Mutations in a nanobody directed at a CheY-type response regulator

The target was the two-component system response regulator RR class I (RRI)-CheY from Synechococcales.

Target sequence: MTSSNSSTRSNSFIFVDDDPRVRDALKAELADIGVSALILSNPFELFDNTKISDSSVIFLDLILPTMSGIDCVERLRSSGFEGFIVVVTALCDPAMREQVLAAGANDFIIKSDFFDSLETVLGKYSV

Starting nanobody, numbered sequentially rather than by an antibody scheme: DVQLQASGGGSVQAGGSLRLSCVASQNISNFYQMGWYRQVPGSQRERVALITRYNTLYAGSVEGRFTISRDNAKNSIYLQMNNLKPEDSAVYYCRASGRDNYWGQGTQVTVSS

Modelled complex:
């Protein structure tokens, strides 16, 4: 999928990662492919009703300093969020993958794979 | 594959009650959300009630009149619909969300004035 104004497809991409180096790398990659997105450092911003909708696609780091990514997934689903949640993490733990999916995430991607295939991954969730 | 069977629709006079049932072919503890949606011809399907692991949520138009509930032993959710109004007439669908989203067949609710 090539660069576009993705807002015309009713999806909004949201990324949550507390590492500023990861956020800066993501900003650069998104700019290179012409994709706009909301990049957050703090998972609690997801619970501010003004930032997400049921058409949102949330890419969520599993390891966050104030709330685990699993707890964040559970909280989003318990609030009635019906959009996509994709956990992106450096951890390669199969038991963690099962916990994340059971909590309500749609996918679990290793962070290096995610950056290697960013445009393809975003294309999978562009509806 | 998950199958959802919705039932309990029918015709009632305004002010009446109906109870919808939705039976799942699998253990409903596998779903993080289940709910009821309704659709009037020519309109988009709208969420009516949702039951999650910890909460129930309602559309404003039905709050106080409808109650969603879950019975894990029967793999079922229910929608108790009280004080029905003509504008509640629609096809009602149940939905279950886990790794994928599953929809039941609709059940028609018709409320006459």
């Amino acid at each position: 999928m090539t660069s576009s104004n993705s807002s015309t497809r009713s999806n909004s991409f949201i990324f949550v990662d507390d590492d500023p180096r990861v956020r800066d790398a993501l900003k650069a990659e998104l700019a290179d492919i012409g994709v706009s997105a909301l990049i957050l450092s703090n998972p609690f911003e997801l619970f501010d009703n003004t930032k997400i909708s049921d058409s949102s696609v949330i890419f969520l780091d599993l390891i966050l300093p104030t709330m685990s990514g699993i707890d964040c997934v559970e909280r989003l689903r318990s609030s009635g969020f019906e959009g996509f949640i994709v956990v992106v993490t450096a951890l390669c733990d199969p038991a963690m993958r099962e916990q994340v999916l059971a909590a309500g995430a749609n996918d679990f991607i290793i962070k290096s794979d995610f950056f290697d295939s960013l445009e393809t991954v975003l294309g999978k969730y562009s509806v | 594959d998950v199958q959802l069977q919705a039932s309990g629709g029918g015709s009632v006079q305004a002010g009446g009650s109906l109870r919808l049932s939705c039976v799942a072919s699998q253990n409903i503890s596998n779903f993080y959300q289940m709910g009821w949606y309704r659709q009037v011809p020519g309109s988009q399907r709208e969420r009516v009630a949702l039951i999650t692991r910890y909460n129930t949520l309602y559309a404003g138009s039905v709050e106080g009149r409808f109650t969603i509930s879950r019975d894990n032993a029967k793999n079922s959710i229910y929608l108790q619909m009280n004080n029905l109004k003509p504008e509640d007439s629609a096809v009602y669908y149940c939905r279950a969300s886990g790794r994928d989203n599953y929809w039941g067949q609709g059940t028609q609710v018709t409320v006459s004035s």

All structures and outcomes described here were computed, and none was measured in an experiment.

The first variant combined R53→Y and Y54→W in the nanobody's CDR2. R53 had only grazed target E74, A102 and A103, while Y54 had brushed E74 and S78. The pair came out ahead in the prediction and became the parent. Y53 remained peripheral, but W54 lay against target E74, R77 and S78, and binder N55 and L57 gained contact with S78 and S79, respectively. The broader ring probably covered this helical surface better, although neither mutation was tried alone.

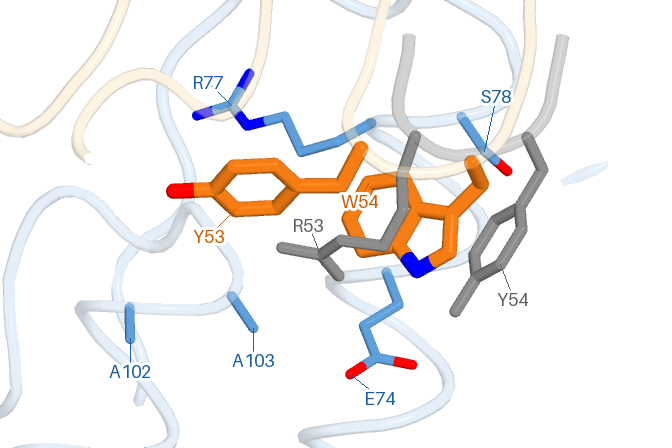
Y54→W and R53→Y near target E74, R77, S78 and A102, with old side chains gray, new ones orange and target residues blue. Dashes in these pictures mark polar contacts in a single prediction; the discussion ignores those that don't recur across predictions.

L50→S replaced a CDR2 leucine that rested on target G80. It was predicted to be severely damaging, and no reliable binding mode emerged. Glycine leaves its backbone exposed, and serine was probably too small and polar to cover it.

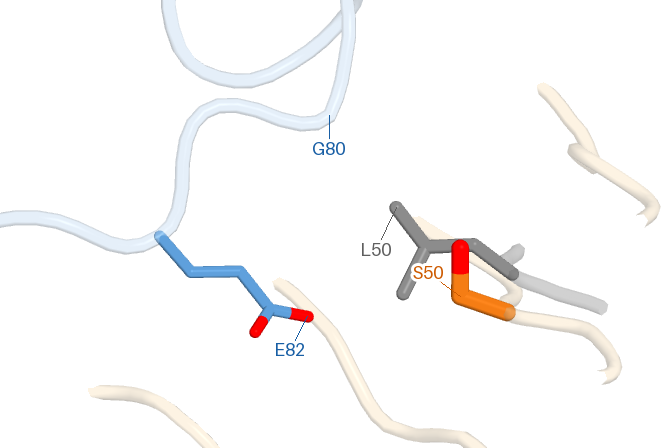
L50→S beside target G80 and E82.

Y32→F in CDR1 was paired with R95→E in CDR3. Y32 had hydrogen-bonded to target R77 and leaned on R77 and G104; R95 had formed a salt bridge with target E82. The variant fell far behind in the prediction, with its placement uncertain. Setting one carboxylate against another was a plausible cause, though this pair alone could not establish it.

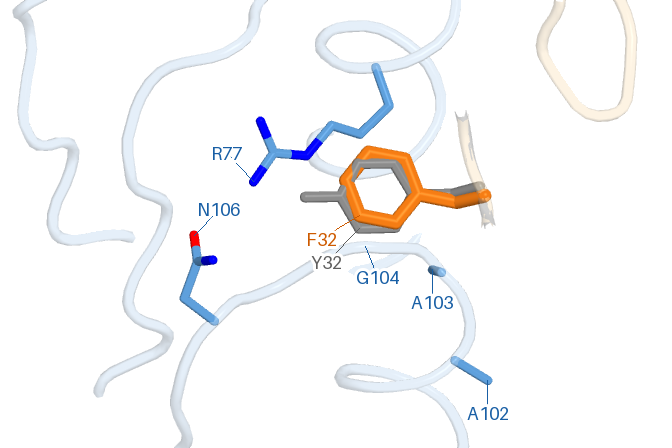
Y32→F near target R77 and G104, overlaid on the parent's pose.

Y32→F was then made alone, removing the hydroxyl from the ring that bonded to target R77. It was predicted to be tolerated, with no clear gain, and was not retained. F32 still touched R77 and G104, and binder R99 gained a hydrogen bond to the backbone of target N106. The hydroxyl thus seemed dispensable, pointing to R95→E as the source of the preceding loss.

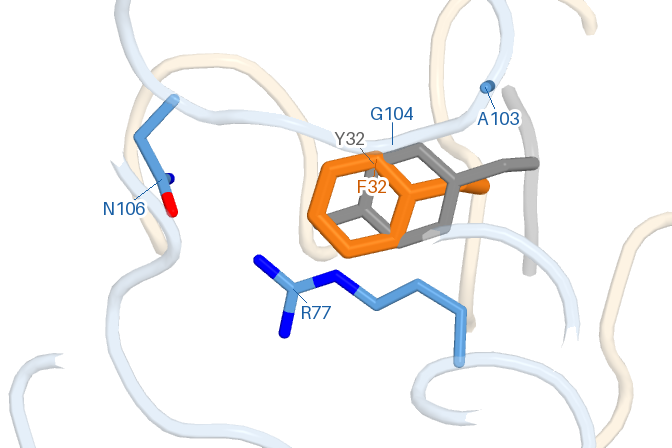
Y32→F beside target R77, G104 and N106.

W54→L exchanged the ring covering target E74, R77 and S78 for a branched aliphatic group. The predicted effect was roughly neutral, and the parent kept tryptophan. L54 reached E74 and S78 but not R77, and binder N55 no longer nestled against S78. A moderately large hydrophobic side chain apparently sufficed.

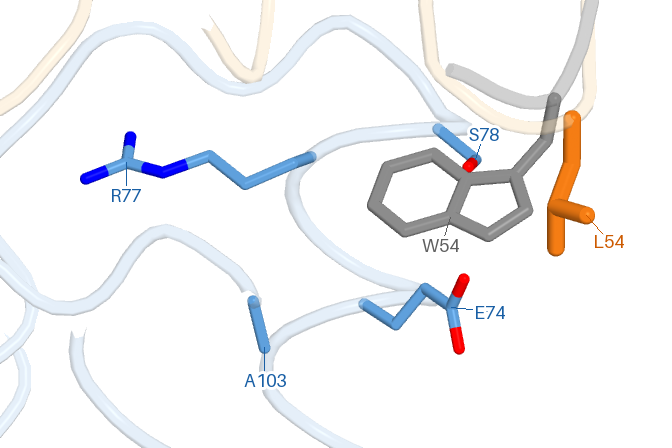
W54→L beside target E74, R77 and S78.

L57→H in CDR2 accompanied R99→K in CDR3. L57 had rested on target S79. R99 had touched target L101 and formed a salt bridge with E98, while lying near the like charge of target R97. This variant was far inferior by the score and could not be placed with confidence. Either the more polar histidine or the loss of arginine's broad guanidinium group might have been responsible.

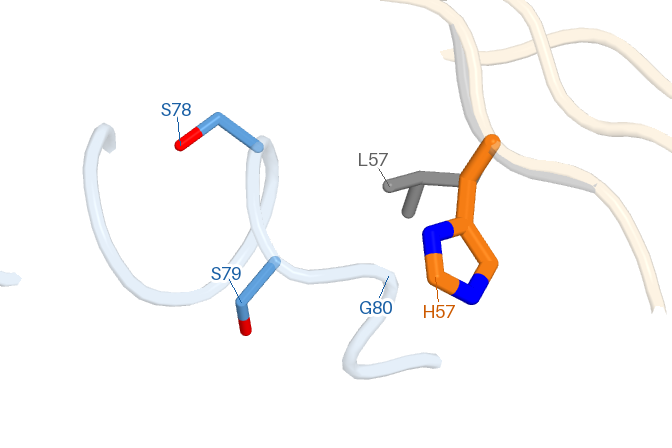
L57→H near target S78, S79 and G80, overlaid on the parent's pose.

Y32→H and L50→E altered the binder's contact with target R77 and G104 and its cover over G80. Together they were expected to reduce affinity sharply, and no dependable complex was obtained. Burying a charge against G80 would be costly, consistent with the serine result at position 50, but the histidine's share was unknown.

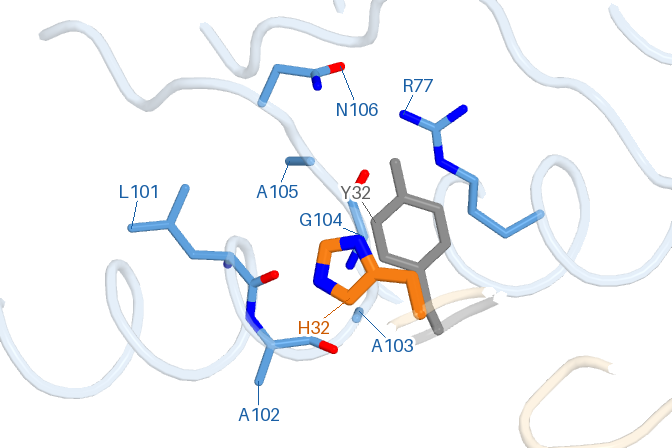
Y32→H near target R77 and G104, overlaid on the parent's pose.

Y32→F, at the contact with target R77 and G104, was next combined with N101→Y in CDR3, where asparagine had made no lasting contact. The predicted effect was positive, and both mutations entered the parent. Y101 hydrogen-bonded to target R77 and N106 and to the backbone of E82 and G83, while lying against G83 and F84. Because Y32→F alone had been neutral, the gain probably came from this tyrosine, which supplied both a ring and a polar tip at an unused site.

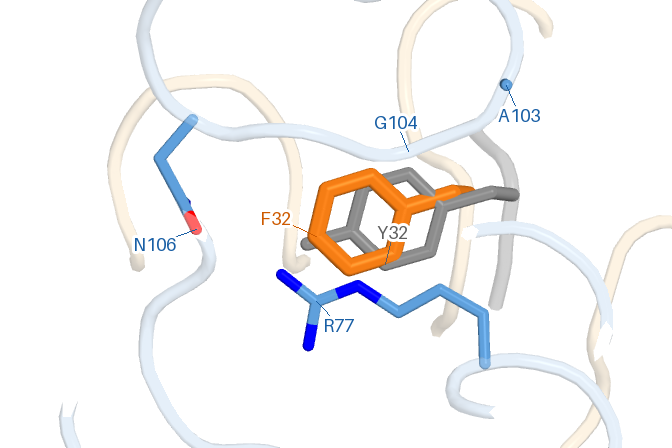
Y32→F with target R77, A103, G104 and N106.

L57→Y enlarged a residue that now only skimmed target S78, S79 and G80, while Y101→N withdrew the ring from its network around R77, F84 and N106. The variant was predicted to be highly damaging and had no well-defined pose. Losing that network probably hurt, but earlier designs had docked with N101, so the bulk of Y57 may also have interfered.

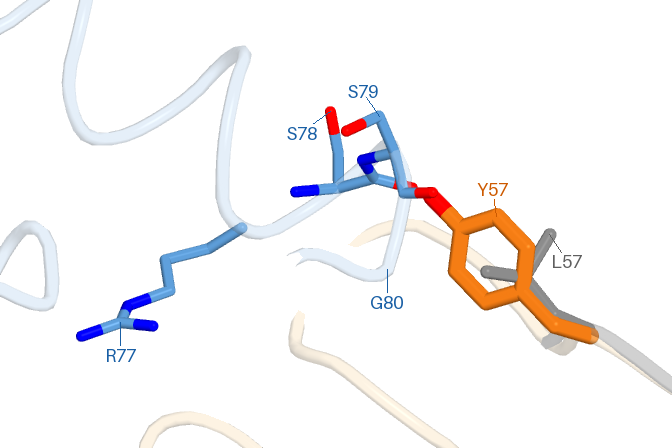
L57→Y near target S78, S79 and G80, overlaid on the parent's pose.

S97→N changed a CDR3 serine that had no persistent target contact. It was expected to enhance affinity and was carried forward. Binder N97 hydrogen-bonded to target E82, and framework R47 shifted its close contact from E82 to G80. The longer amide evidently reached a carboxylate that serine could not.

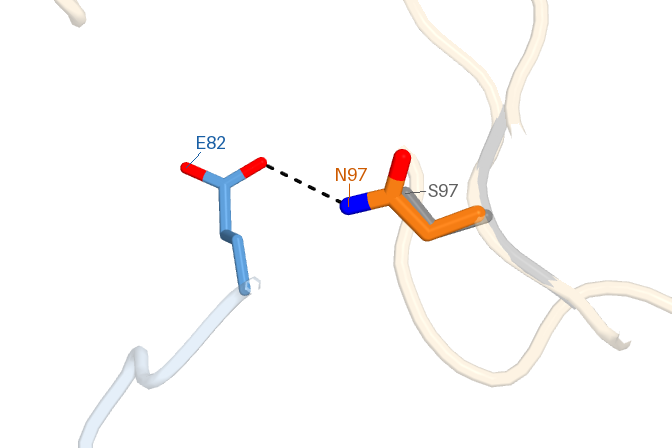
S97→N beside target E82.

N97→Q and Y101→M changed that hydrogen-bond donor to target E82 and the tyrosine lying against E82 and F84. The pair came out far behind the parent in the prediction. Q97 bonded to the backbone of E82 instead of its side chain, and M101 made no sustained contact. Binder Y37 and R95 drew against E82, apparently without compensating. Methionine cannot reproduce tyrosine's hydrogen bonds and glutamine may have been too long, but their effects were not separated.

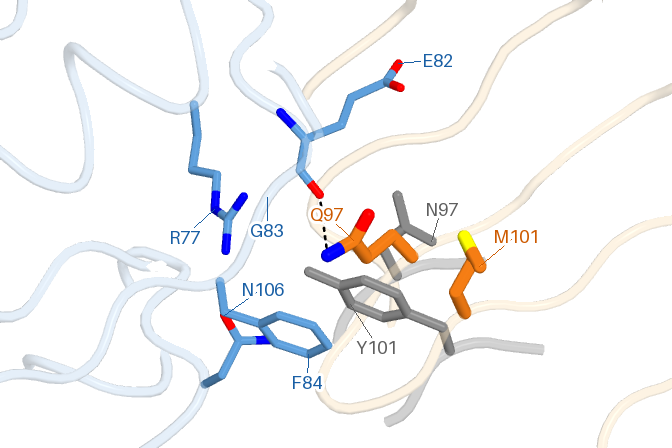
Y101→M and N97→Q among target R77, E82, F84 and N106.

Y53→P replaced a CDR2 residue that scarcely reached target A102. The predicted effect was strongly negative, leaving the binding mode unresolved. So slight a contact did not explain the loss; proline may have distorted the loop carrying binder W54 and N55.

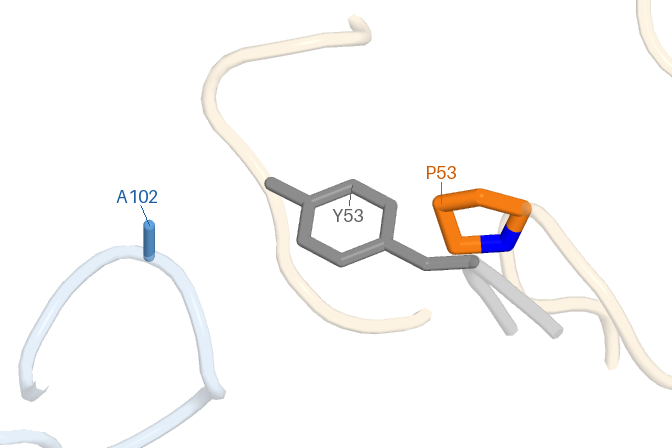
Y53→P near target A102, overlaid on the parent's pose.

W54→N and L57→G shrank the side chains covering target E74, R77, S78 and S79. The score placed this variant far below the parent. Neither new residue held a contact, and hydrogen bonds from binder N55 to target S78 and binder G98 to target N106 disappeared. Stripping hydrophobic surface from both positions probably loosened the fit beyond CDR2 itself.

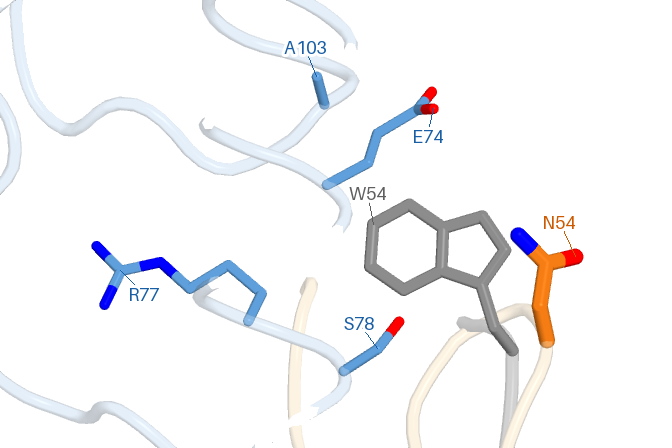
W54→N beside target E74, R77 and S78.

F32→Y was tried with R99→K. F32 had lain against target R77 and G104; R99 had touched target L101 and shared backbone hydrogen bonds with N106. A large reduction in affinity was predicted. The nanobody shifted, Y32 kept only G104, and K99 had no stable partner. Since tyrosine and phenylalanine had earlier been interchangeable, lysine was the likelier cause, though it was never tested alone.

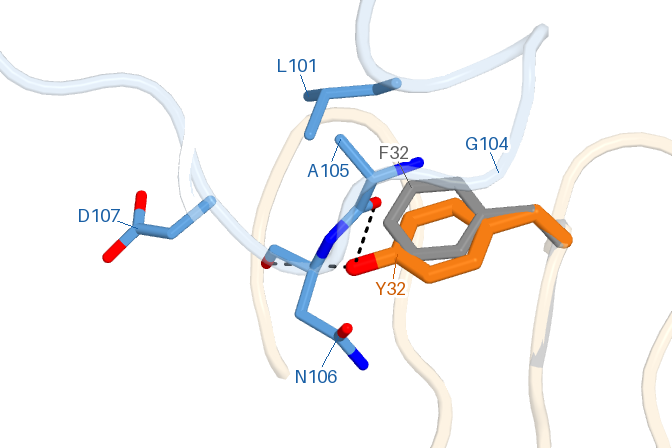
F32→Y near target G104 and N106, with the old binder overlaid on the new pose.

R95→Y put an aromatic ring in place of the arginine paired with target E82. This was predicted to be very damaging, and no credible pose was found. As with glutamate at this position, the loss of positive charge was the likely reason.

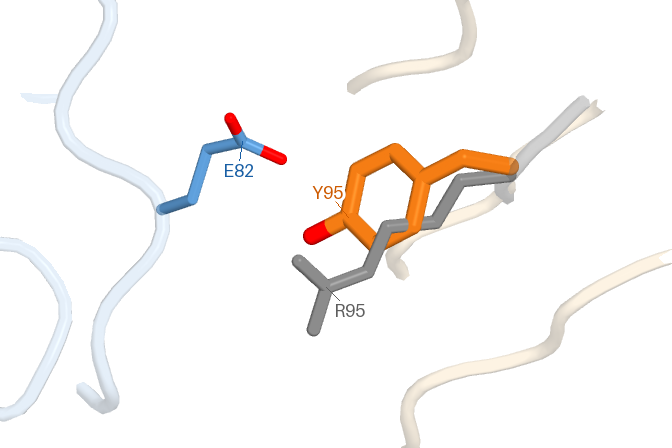
R95→Y near target E82, overlaid on the parent's pose.

L57→S and Y101→R changed the leucine on target S79 and the tyrosine bonded to R77, N106 and the E82–G83 backbone. The variant was markedly inferior by the score. S57 lost contact; R101 still reached F84 and the E82 backbone but bonded to neither R77 nor N106. Binder N97 also slipped from the side chain of E82 to its backbone. Arginine may have been ill suited beside the positive R77, although the serine could have contributed.

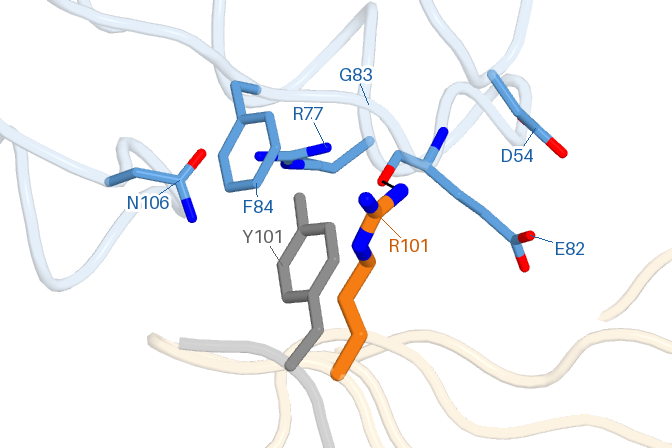
Y101→R among target R77, E82, F84 and N106.

N55→L and N97→R replaced two asparagines, the first hydrogen-bonded to the backbone of target S78 and the second to E82. Their predicted effect was heavily negative, with no trustworthy placement. Leucine's side chain cannot hydrogen-bond, and another arginine may have crowded E82, already paired with binder R47 and R95. Either could account for the result.

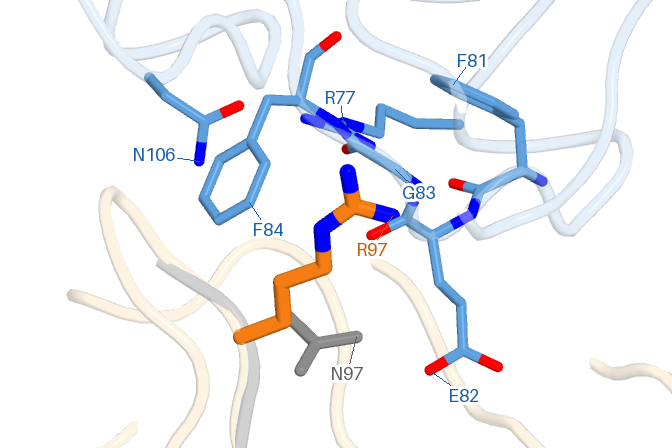
N97→R near target R77 and E82, overlaid on the parent's pose.

R95→N substituted a short neutral amide for the salt bridge to target E82. It came out far behind in the prediction, without a convincing complex. Asparagine can donate hydrogen bonds, but it presumably lacked the reach and charge needed here.

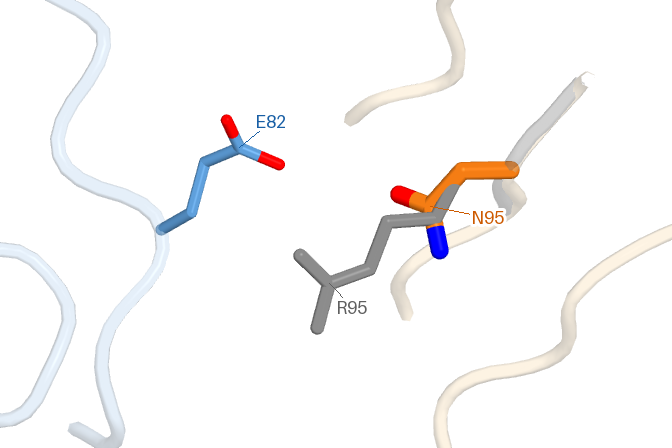
R95→N near target E82, overlaid on the parent's pose.

The best design carried Y32→F, R53→Y, Y54→W, S97→N and N101→Y. It was far superior to the start by the score, and its interface was modelled with confidence.

Final sequence: DVQLQASGGGSVQAGGSLRLSCVASQNISNFFQMGWYRQVPGSQRERVALITYWNTLYAGSVEGRFTISRDNAKNSIYLQMNNLKPEDSAVYYCRANGRDYYWGQGTQVTVSS

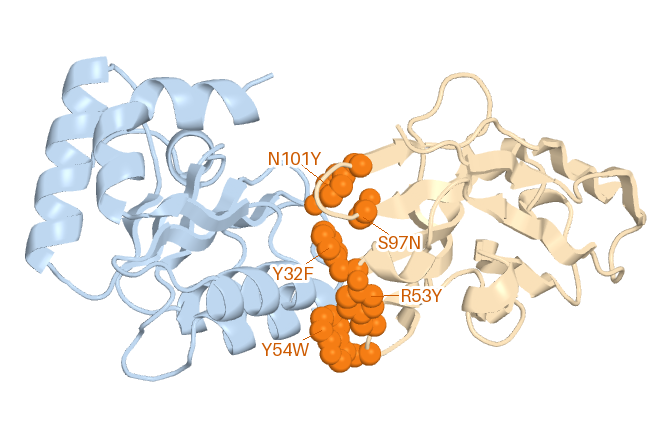
The final complex, with the target pale blue, the binder pale orange and side chains that differ from the start shown as orange spheres.

For this target, the predictions favor surrounding E82 with complementary binder groups: salt bridges from R47 and R95 and hydrogen bonds from Y37 and N97. Acidic, aromatic and short polar replacements at 95 all fared badly. They also favor tyrosine at binder 101, linking target R77, N106 and the E82–F84 stretch, and phenylalanine or tyrosine at 32 against R77 and G104.

Along target E74–G80, the predictions favor hydrophobic cover from binder L50 and from tryptophan or leucine at 54, while Q33 and N55 hydrogen-bond to exposed target backbone. Serine at 50 and proline at 53 are best avoided. Keeping binder L57 and R99, and avoiding a longer side chain at 97, also appears prudent, although that evidence came only from paired mutations.